Designing a minibinder against a GreA/GreB family protein

The target was a transcription elongation factor of the GreA/GreB family, or possibly one domain of it. Its site combined a helical face bearing a tyrosine and several charged residues with a neighboring, largely hydrophobic patch built mostly from strands and loops.

Target sequence: MTKAHLLALILARLEANLALARHAAQTAHEAATHEENIAENKYDTLGLEAAYLAAGQARRVEEIRRALSLYQNLQLRPFDAGRGIQLTALVRLVDGQDEEQTLFLGPDAAGLKVQDGDRPVMVITPHSPLGQRLLGRGEGDEIELTLAGVRQRYEVLQVS

Starting binder, 75 residues in three helices: MSKEKKRKKKAFKKLSNEFSDKAEEIHYELIAVDPELMKAKIDELAKEYIEKYKKAGISEPLINAMVSFVKGSLQ

This is the structural model for those sequences.
Amino acid sequence: MTKAHLLALILARLEANLALARHAAQTAHEAATHEENIAENKYDTLGLEAAYLAAGQARRVEEIRRALSLYQNLQLRPFDAGRGIQLTALVRLVDGQDEEQTLFLGPDAAGLKVQDGDRPVMVITPHSPLGQRLLGRGEGDEIELTLAGVRQRYEVLQVS
Amino acid sequence: MSKEKKRKKKAFKKLSNEFSDKAEEIHYELIAVDPELMKAKIDELAKEYIEKYKKAGISEPLINAMVSFVKGSLQ
Repeated sequence: MTKAHLLALILARLEANLALARHAAQTAHEAATHEENIAENKYDTLGLEAAYLAAGQARRVEEIRRALSLYQNLQLRPFDAGRGIQLTALVRLVDGQDEEQTLFLGPDAAGLKVQDGDRPVMVITPHSPLGQRLLGRGEGDEIELTLAGVRQRYEVLQVS
Repeated sequence: MSKEKKRKKKAFKKLSNEFSDKAEEIHYELIAVDPELMKAKIDELAKEYIEKYKKAGISEPLINAMVSFVKGSLQ
């Protein structure tokens, strides 16, 4: 799989997520506005609570829109062994239980999953603990993380 | 709007922003490393904020909707 194809899959997923979030936000906004108009003098809790939830939906829309903008302007770079893993790297890891995962180091949308044939790819960002440990590393390097007292070990199998 | 409703609105907004931000941080740190630990930590965070919402007088249906919204927005 090329990184250009991967980027296209990420963009398509973000566009789909944005459309769903916009629809959900519009539906919540319409419900909140309708309830407020009906319950004018009896300011009931349902109308106000619906308005609070609608504001949360609008926040989610803006977060996805921001992620989409970042990916639309993203310049993919080939792996440079002299610099090691940087933003836009596609990294294959194996953990201590021989479980492999493929990660794309992106500017936003951590946890987003896309499927390339039989191979899932998850987005991580440089600011996460795993992303920070990967920056500057290369193939064959070992990464160690300790989270909640539990040590996690990974080996970098491949970078592109 | 009454003073009580204004107080609840302000408290709900503040608590919901805090809950969302902390949940995003947990997800951000753990989703690629230990998704089972992530889920457990998000569940514990939700329990903490459910109690905070109840103390602020927020209704149970709204609490449940907000917890579901935060969990759903993370995946």

All structures and binding effects described here were inferred by computation rather than observed.

At the start, the binder's first and third helices lay against the target helix carrying Y52 and R59, while binder residues 28 to 33, at the end of the first helix and in the following loop, covered the hydrophobic patch. Each design was made from the best so far, called the template, and compared with it. Changes were carried forward only when a design became the template.

The first design combined K5T and A32V. Binder K5, in the first helix, had grazed target K42, D44 and L48, and the loop backbone at A32 had hydrogen-bonded to target Q101. The predicted effect of the pair was to weaken binding. The model could not place this binder reliably, so contacts offered no explanation, and neither change could be singled out.

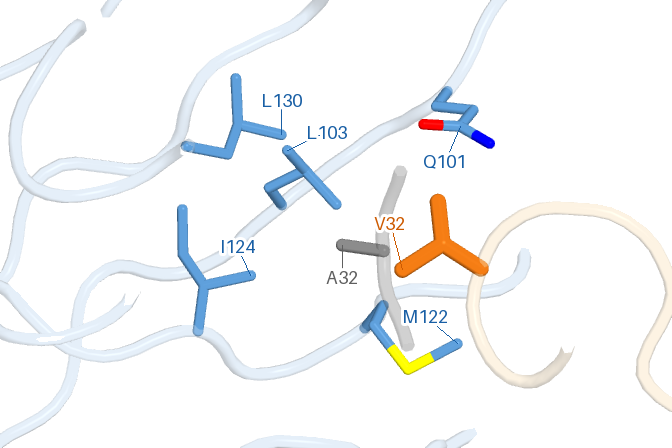
Binder change A32V near target Q101, M122 and I124, with the old side chain gray, the new one orange and target residues blue. Only one of the repeated predictions is pictured each time, with dashes for its possible hydrogen bonds; the description keeps to bonds found in a majority of the models.

K41V replaced a second-helix lysine that had only brushed target A148. The change weakened predicted binding. No dependable arrangement of the complex emerged, though valine's poor fit to helices may have mattered.

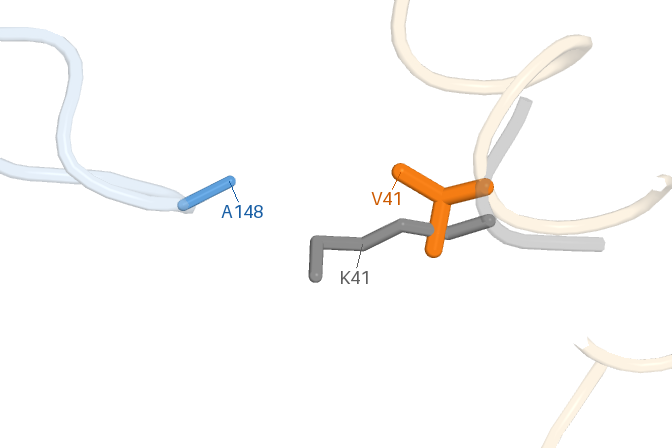
K41V beside target A148.

D34S removed a charge from the binder's loop, where the aspartate had lightly touched target Q152. In simulations, the variant was predicted to bind about as favorably as the template. Serine made no lasting contact, and binder Y28 lost its packing on target H127 and its hydrogen bond to the S128 backbone, suggesting that these contributed little.

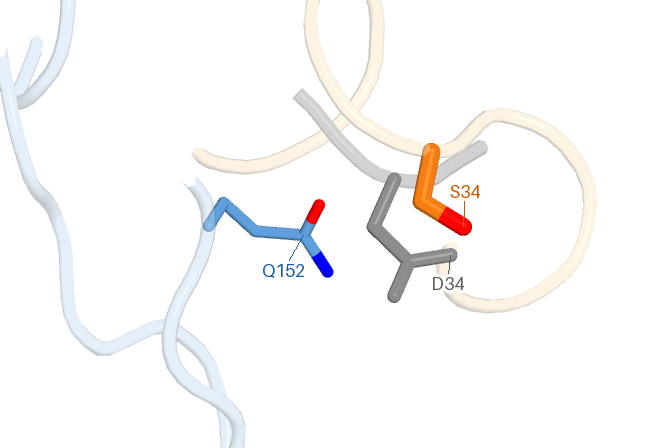
D34S beside target Q152.

K5A shortened the lysine that had skimmed target K42, D44 and L48. With alanine in place, the binder was expected to hold the target as before. Alanine had no stable contact, so the lysine's glancing ones were probably dispensable.

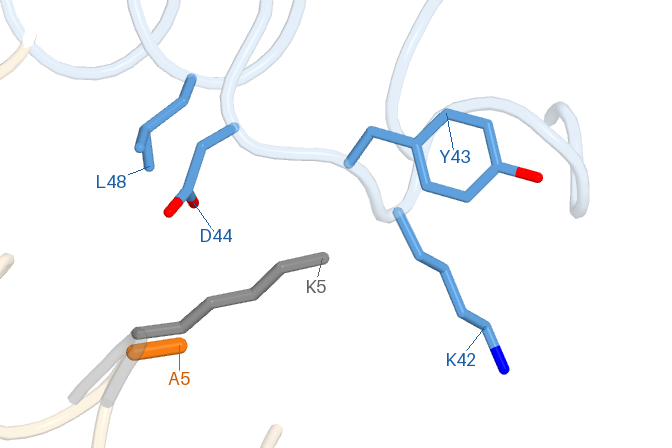
K5A near target K42, Y43, D44 and L48.

H27V altered a histidine late in the first helix that had grazed target A110 and G111. The model suggested that this hindered recognition of the target. It gave no trustworthy placement to inspect, but a beta-branched residue might have disturbed the helix leading into the binding loop.

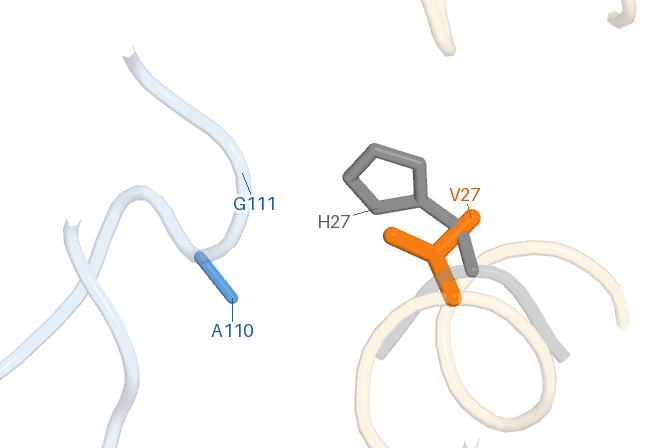
H27V near target A110 and G111.

The next design paired E24D with F69V. Binder E24 had sat near the like-charged target E63, and F69, in the third helix, had rested on target L53, G56, Q57 and R60. Modelled engagement of the target persisted essentially unchanged. D24 formed a salt bridge with target R59 while staying near E63, and V69 barely reached L53 and Q57. Binder L62 and A65 gained packing on target Y52 and L53, respectively, while binder V33 left target L147. Gains and losses may have cancelled.

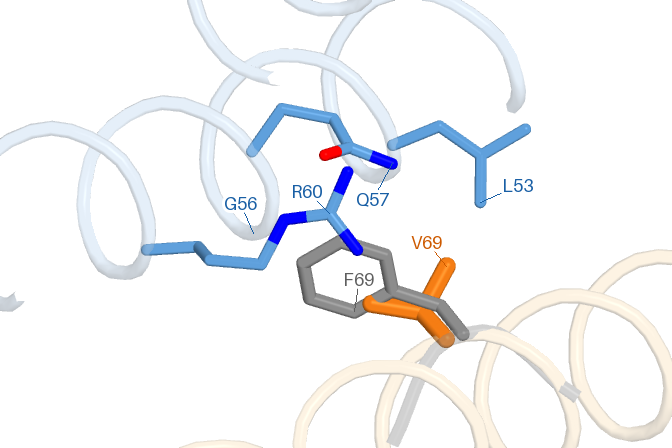
F69V facing target L53, G56, Q57 and R60.

K9R exchanged a first-helix lysine that had no regular target partner for arginine. Its computed effect was to leave binding about as it was. R9 brushed target L48, binder K13 gained a backbone hydrogen bond with target Y52, and binder Y28 reached target A110. Loss of the salt bridge from binder D21 to target R59 perhaps offset these additions.

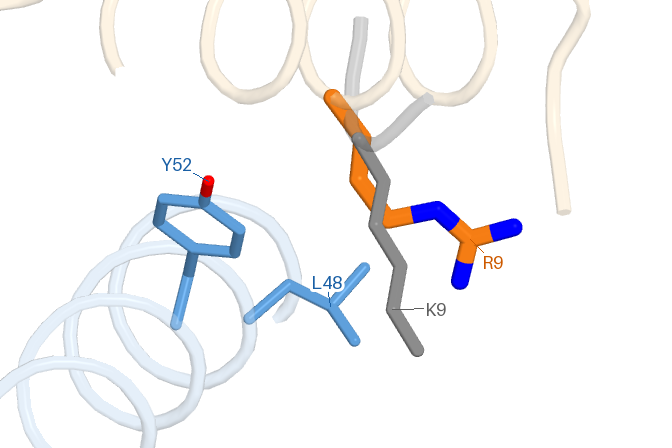
K9R near target L48 and Y52.

F69M put a flexible chain in place of the ring lying across target L53, G56, Q57 and R60. It had no appreciable effect on predicted binding. Methionine covered only G56 and Q57, implying that the ring's broader reach was not essential.

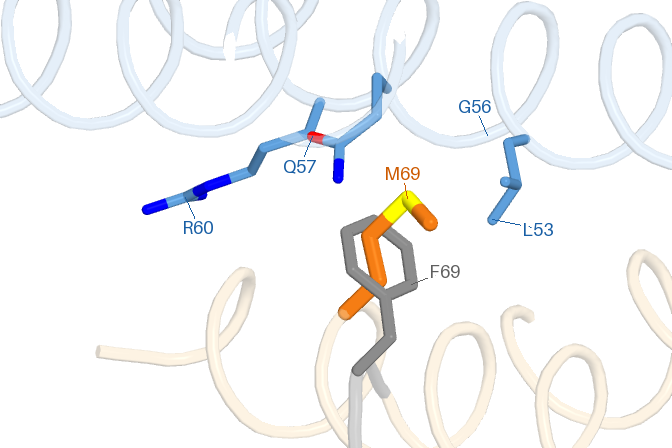
F69M facing target L53, G56, Q57 and R60.

Y28E replaced a first-helix tyrosine that had hydrogen-bonded to target T125 and to the backbone of H127 and S128, while also leaning on those last two. In simulations, the variant was predicted to bind far more favorably, and it became the template. E28 kept the T125 bond and nestled against target A110 and S128. Binder V33 traded target Q152 for Y154, and binder L62 and A65 gained target Y52 and L53. A smaller, acidic side chain probably suited this polar loop better than a bulky ring, despite the tyrosine's hydrogen bonds.

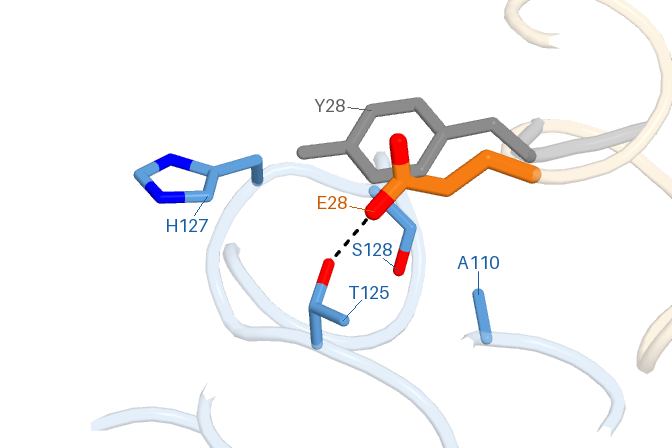
Y28E among target A110, T125, H127 and S128.

K9E reversed the charge of a lysine that, in the new template, lay against target Y52 and shared a backbone hydrogen bond with it. After this change, the binder was predicted to bind much as before. E9 kept the packing without the bond, and binder V33 returned from target Y154 to Q152. Charge at position 9 seemed unimportant.

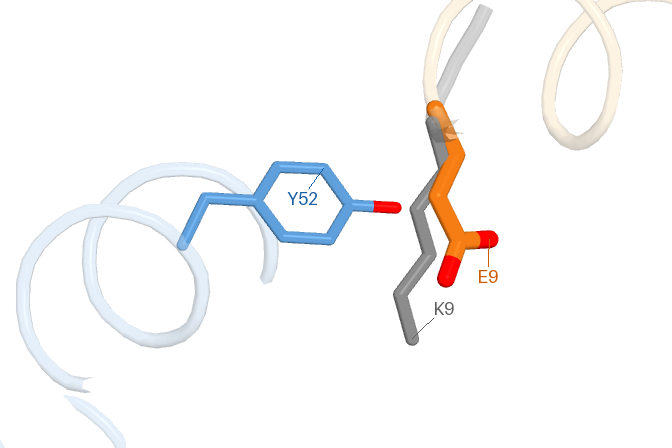
K9E beside target Y52.

K5N removed a lysine that by then formed a salt bridge with target D44. The model suggested no real effect on recognition. N5 settled against target L48 and made a backbone hydrogen bond with Y52, plausibly an even trade.

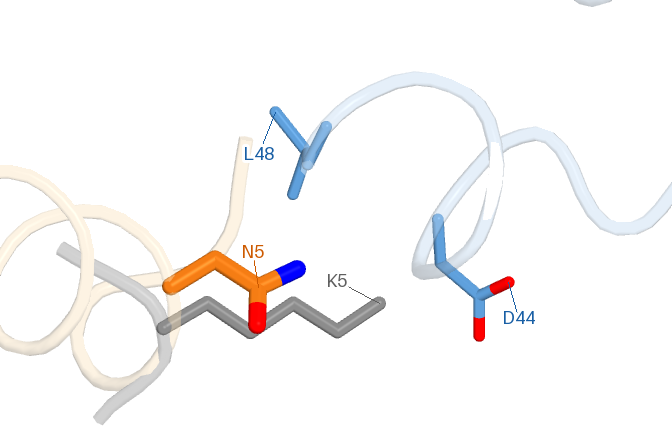
K5N near target D44 and L48.

F69M was then tried on the template carrying E28, where the ring contacted target G56 and Q57. Computed engagement held steady. Methionine kept those contacts and added target L53, again suggesting that either hydrophobic side chain would serve.

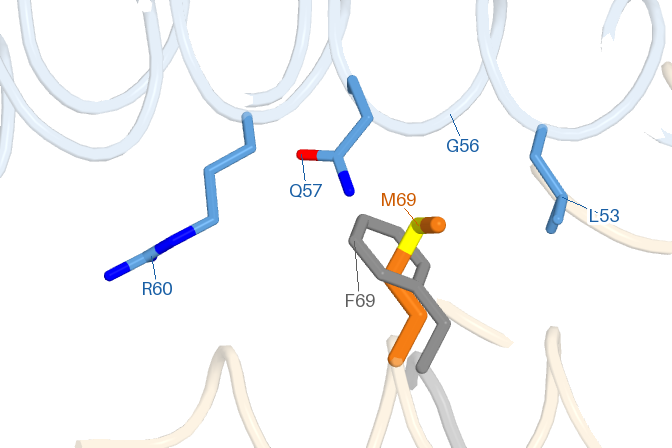
F69M alongside target L53, G56, Q57 and R60.

E24D and I31M came together. Binder E24 had formed a salt bridge with target R59 near E63, and I31, in the loop, had sat on target G111 and M122. Their predicted effect was to weaken binding greatly. D24 lost the bridge but remained near E63, and M31 retained only M122. Binder A65 also lost target L53, and V33 shifted from target Y154 to Q152. Uncompensated repulsion, a looser loop fit or both could have been responsible. E24D had been tolerated earlier, but in a different setting where it did reach R59.

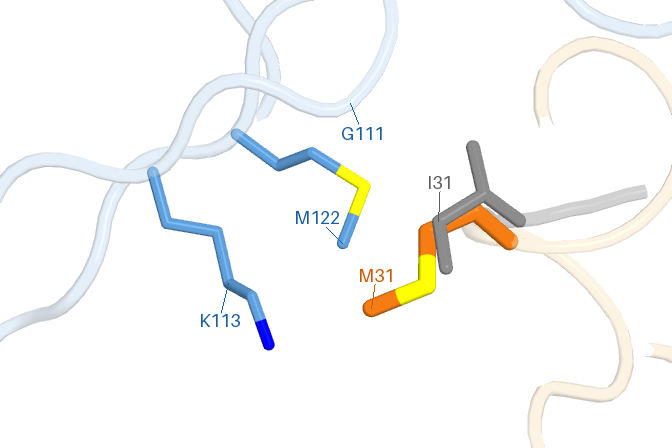
I31M near target G111, K113 and M122.

S73Q lengthened a third-helix serine that had just reached target R60. It made little difference to predicted binding. Glutamine lay more fully against R60, apparently too peripheral a contact to matter much.

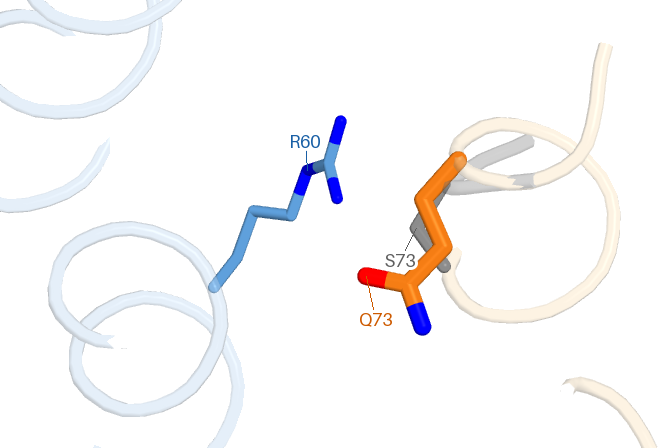
S73Q beside target R60.

D21E was combined with L62I. Binder D21 had formed a salt bridge with target R59, and L62, in the third helix, had rested on target E49 and Y52. In simulations, the variant was predicted to bind less favorably than the template. E21 found no steady partner, I62 kept only E49, and binder K9 lost its backbone bond with Y52, although binder S20 gained a hydrogen bond to R59. Both changes conserved chemistry, so length or branching probably mattered, but their effects could not be separated.

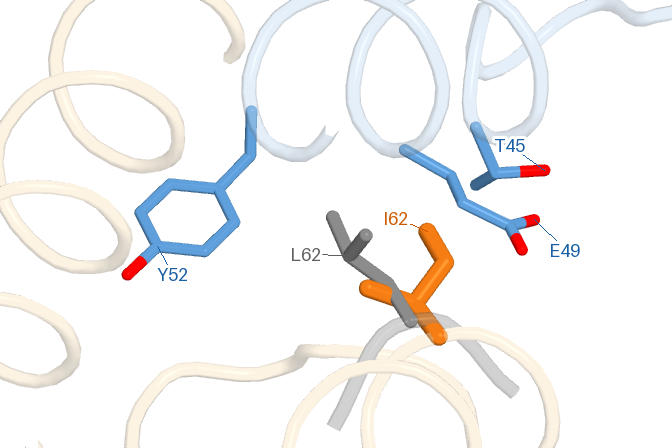
L62I near target T45, E49 and Y52.

S20M replaced a first-helix serine in faint contact with target R59. With methionine there, the binder was predicted to bind more tightly, and this design became the template. M20 packed against R59, likely covering the nonpolar part of the arginine while leaving its charged tip available to the binder's acids.

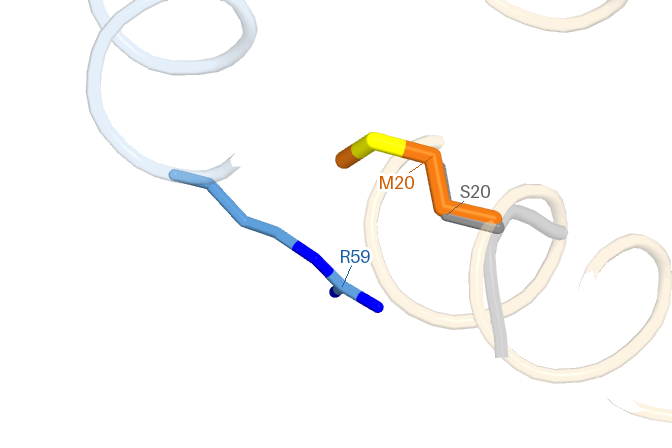
S20M beside target R59.

K5E and K13N both altered the first helix. Binder K5 now lay against target D44 and L48, whereas K13 had no consistent contact. The model suggested that the pair enhanced recognition, and both entered the template. E5 hydrogen-bonded to target Y52, N13 grazed Y52 and A55, and binder V33 lost target Y154. The new bond may have helped, as might less crowding of positive charge in this lysine-rich helix, but neither change was tested alone.

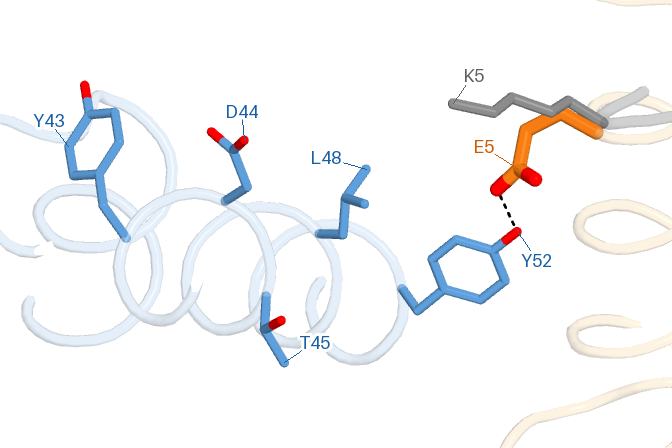
K5E near target D44, L48 and Y52.

E5K and E28Y restored two starting residues. Binder E5 had bonded to target Y52, and E28 had bonded to target T125 while touching A110 and S128. Predicted engagement waned sharply. K5 barely met Y52, and Y28 kept the T125 bond and added one to the S128 backbone, but exchanged A110 for H127. Binder L62 lost target L53, while V33 regained target Q152. The earlier effect of Y28E alone pointed to the tyrosine as a major cause, though E5K may have contributed.

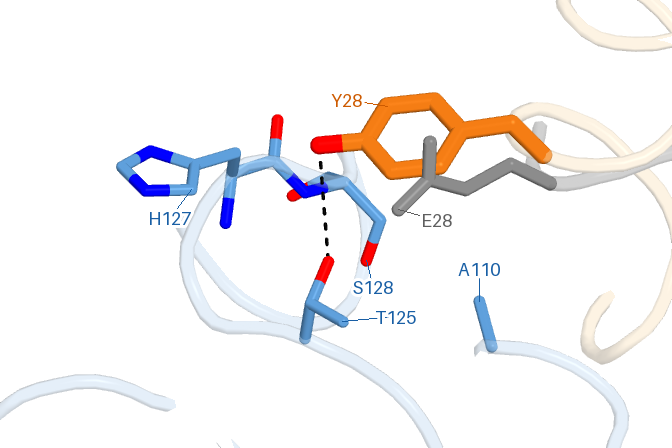
E28Y among target A110, T125, H127 and S128.

E28D and Q75N each shortened a side chain. Binder E28 had contacted target A110, T125 and S128, and the terminal Q75 had skimmed target N17, R60, G111 and L112. Their computed effect was to leave binding about the same. D28 touched only A110, and N75 had no persistent contact. This suggested that modest size or negative charge at position 28 mattered more than the T125 bond.

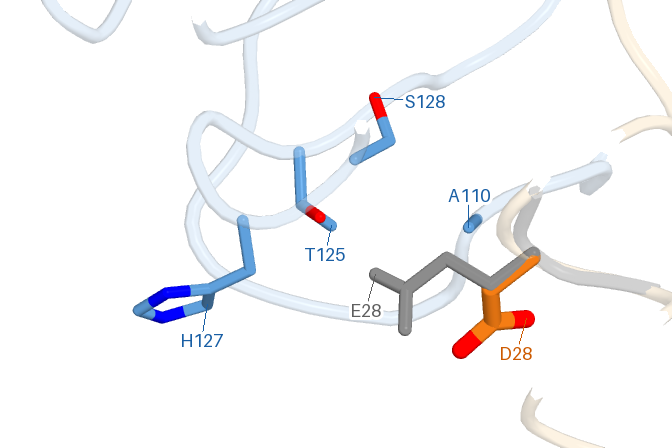
E28D among target A110, T125, H127 and S128.

The best design carried K5E, K13N, S20M and Y28E. It was predicted to bind far better than the starting binder, and its interface was modelled with confidence.

Final sequence: MSKEEKRKKKAFNKLSNEFMDKAEEIHEELIAVDPELMKAKIDELAKEYIEKYKKAGISEPLINAMVSFVKGSLQ

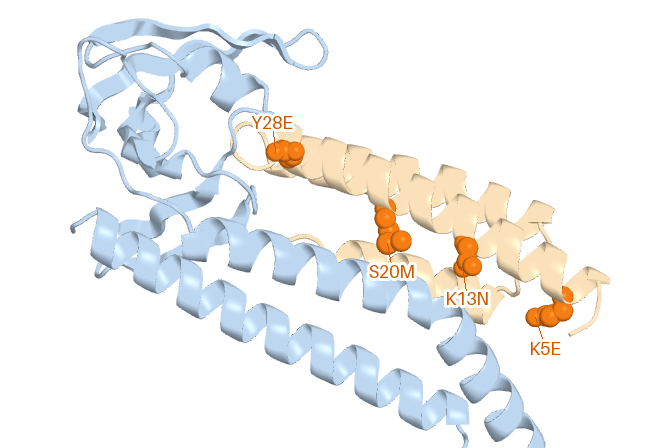
The whole final complex, with the target pale blue, the binder pale orange and side chains that differ from the start as orange spheres.

The predictions most clearly favored an acidic residue at binder position 28, against the target's A110 and its T125 to S128 loop. They also favored surrounding target R59 with methionine at binder position 20, a hydrogen-bonding asparagine at 17, and acids able to reach it at 21 and 24. In the best design, binder E29, L30, I31 and V33 covered the patch around target M122, P129, L130 and L147, with the binder's A32 backbone bonded to target Q101. Target Y52 received a hydrogen bond from binder E5, favored together with N13, and packing from K9, F12 and L62. Hydrophobic binder residues 62, 66 and 69 lined the target helix.

Binder positions 9, 34, 69 and 73 tolerated the alternatives tried. The predictions argued against tyrosine at 28 and valine at 27 or 41. On the evidence of paired changes only, they also disfavored K5T with A32V, D21E with L62I, and especially E24D with I31M, so even conservative changes called for care where they could cost a salt bridge to target R59 or loosen hydrophobic packing.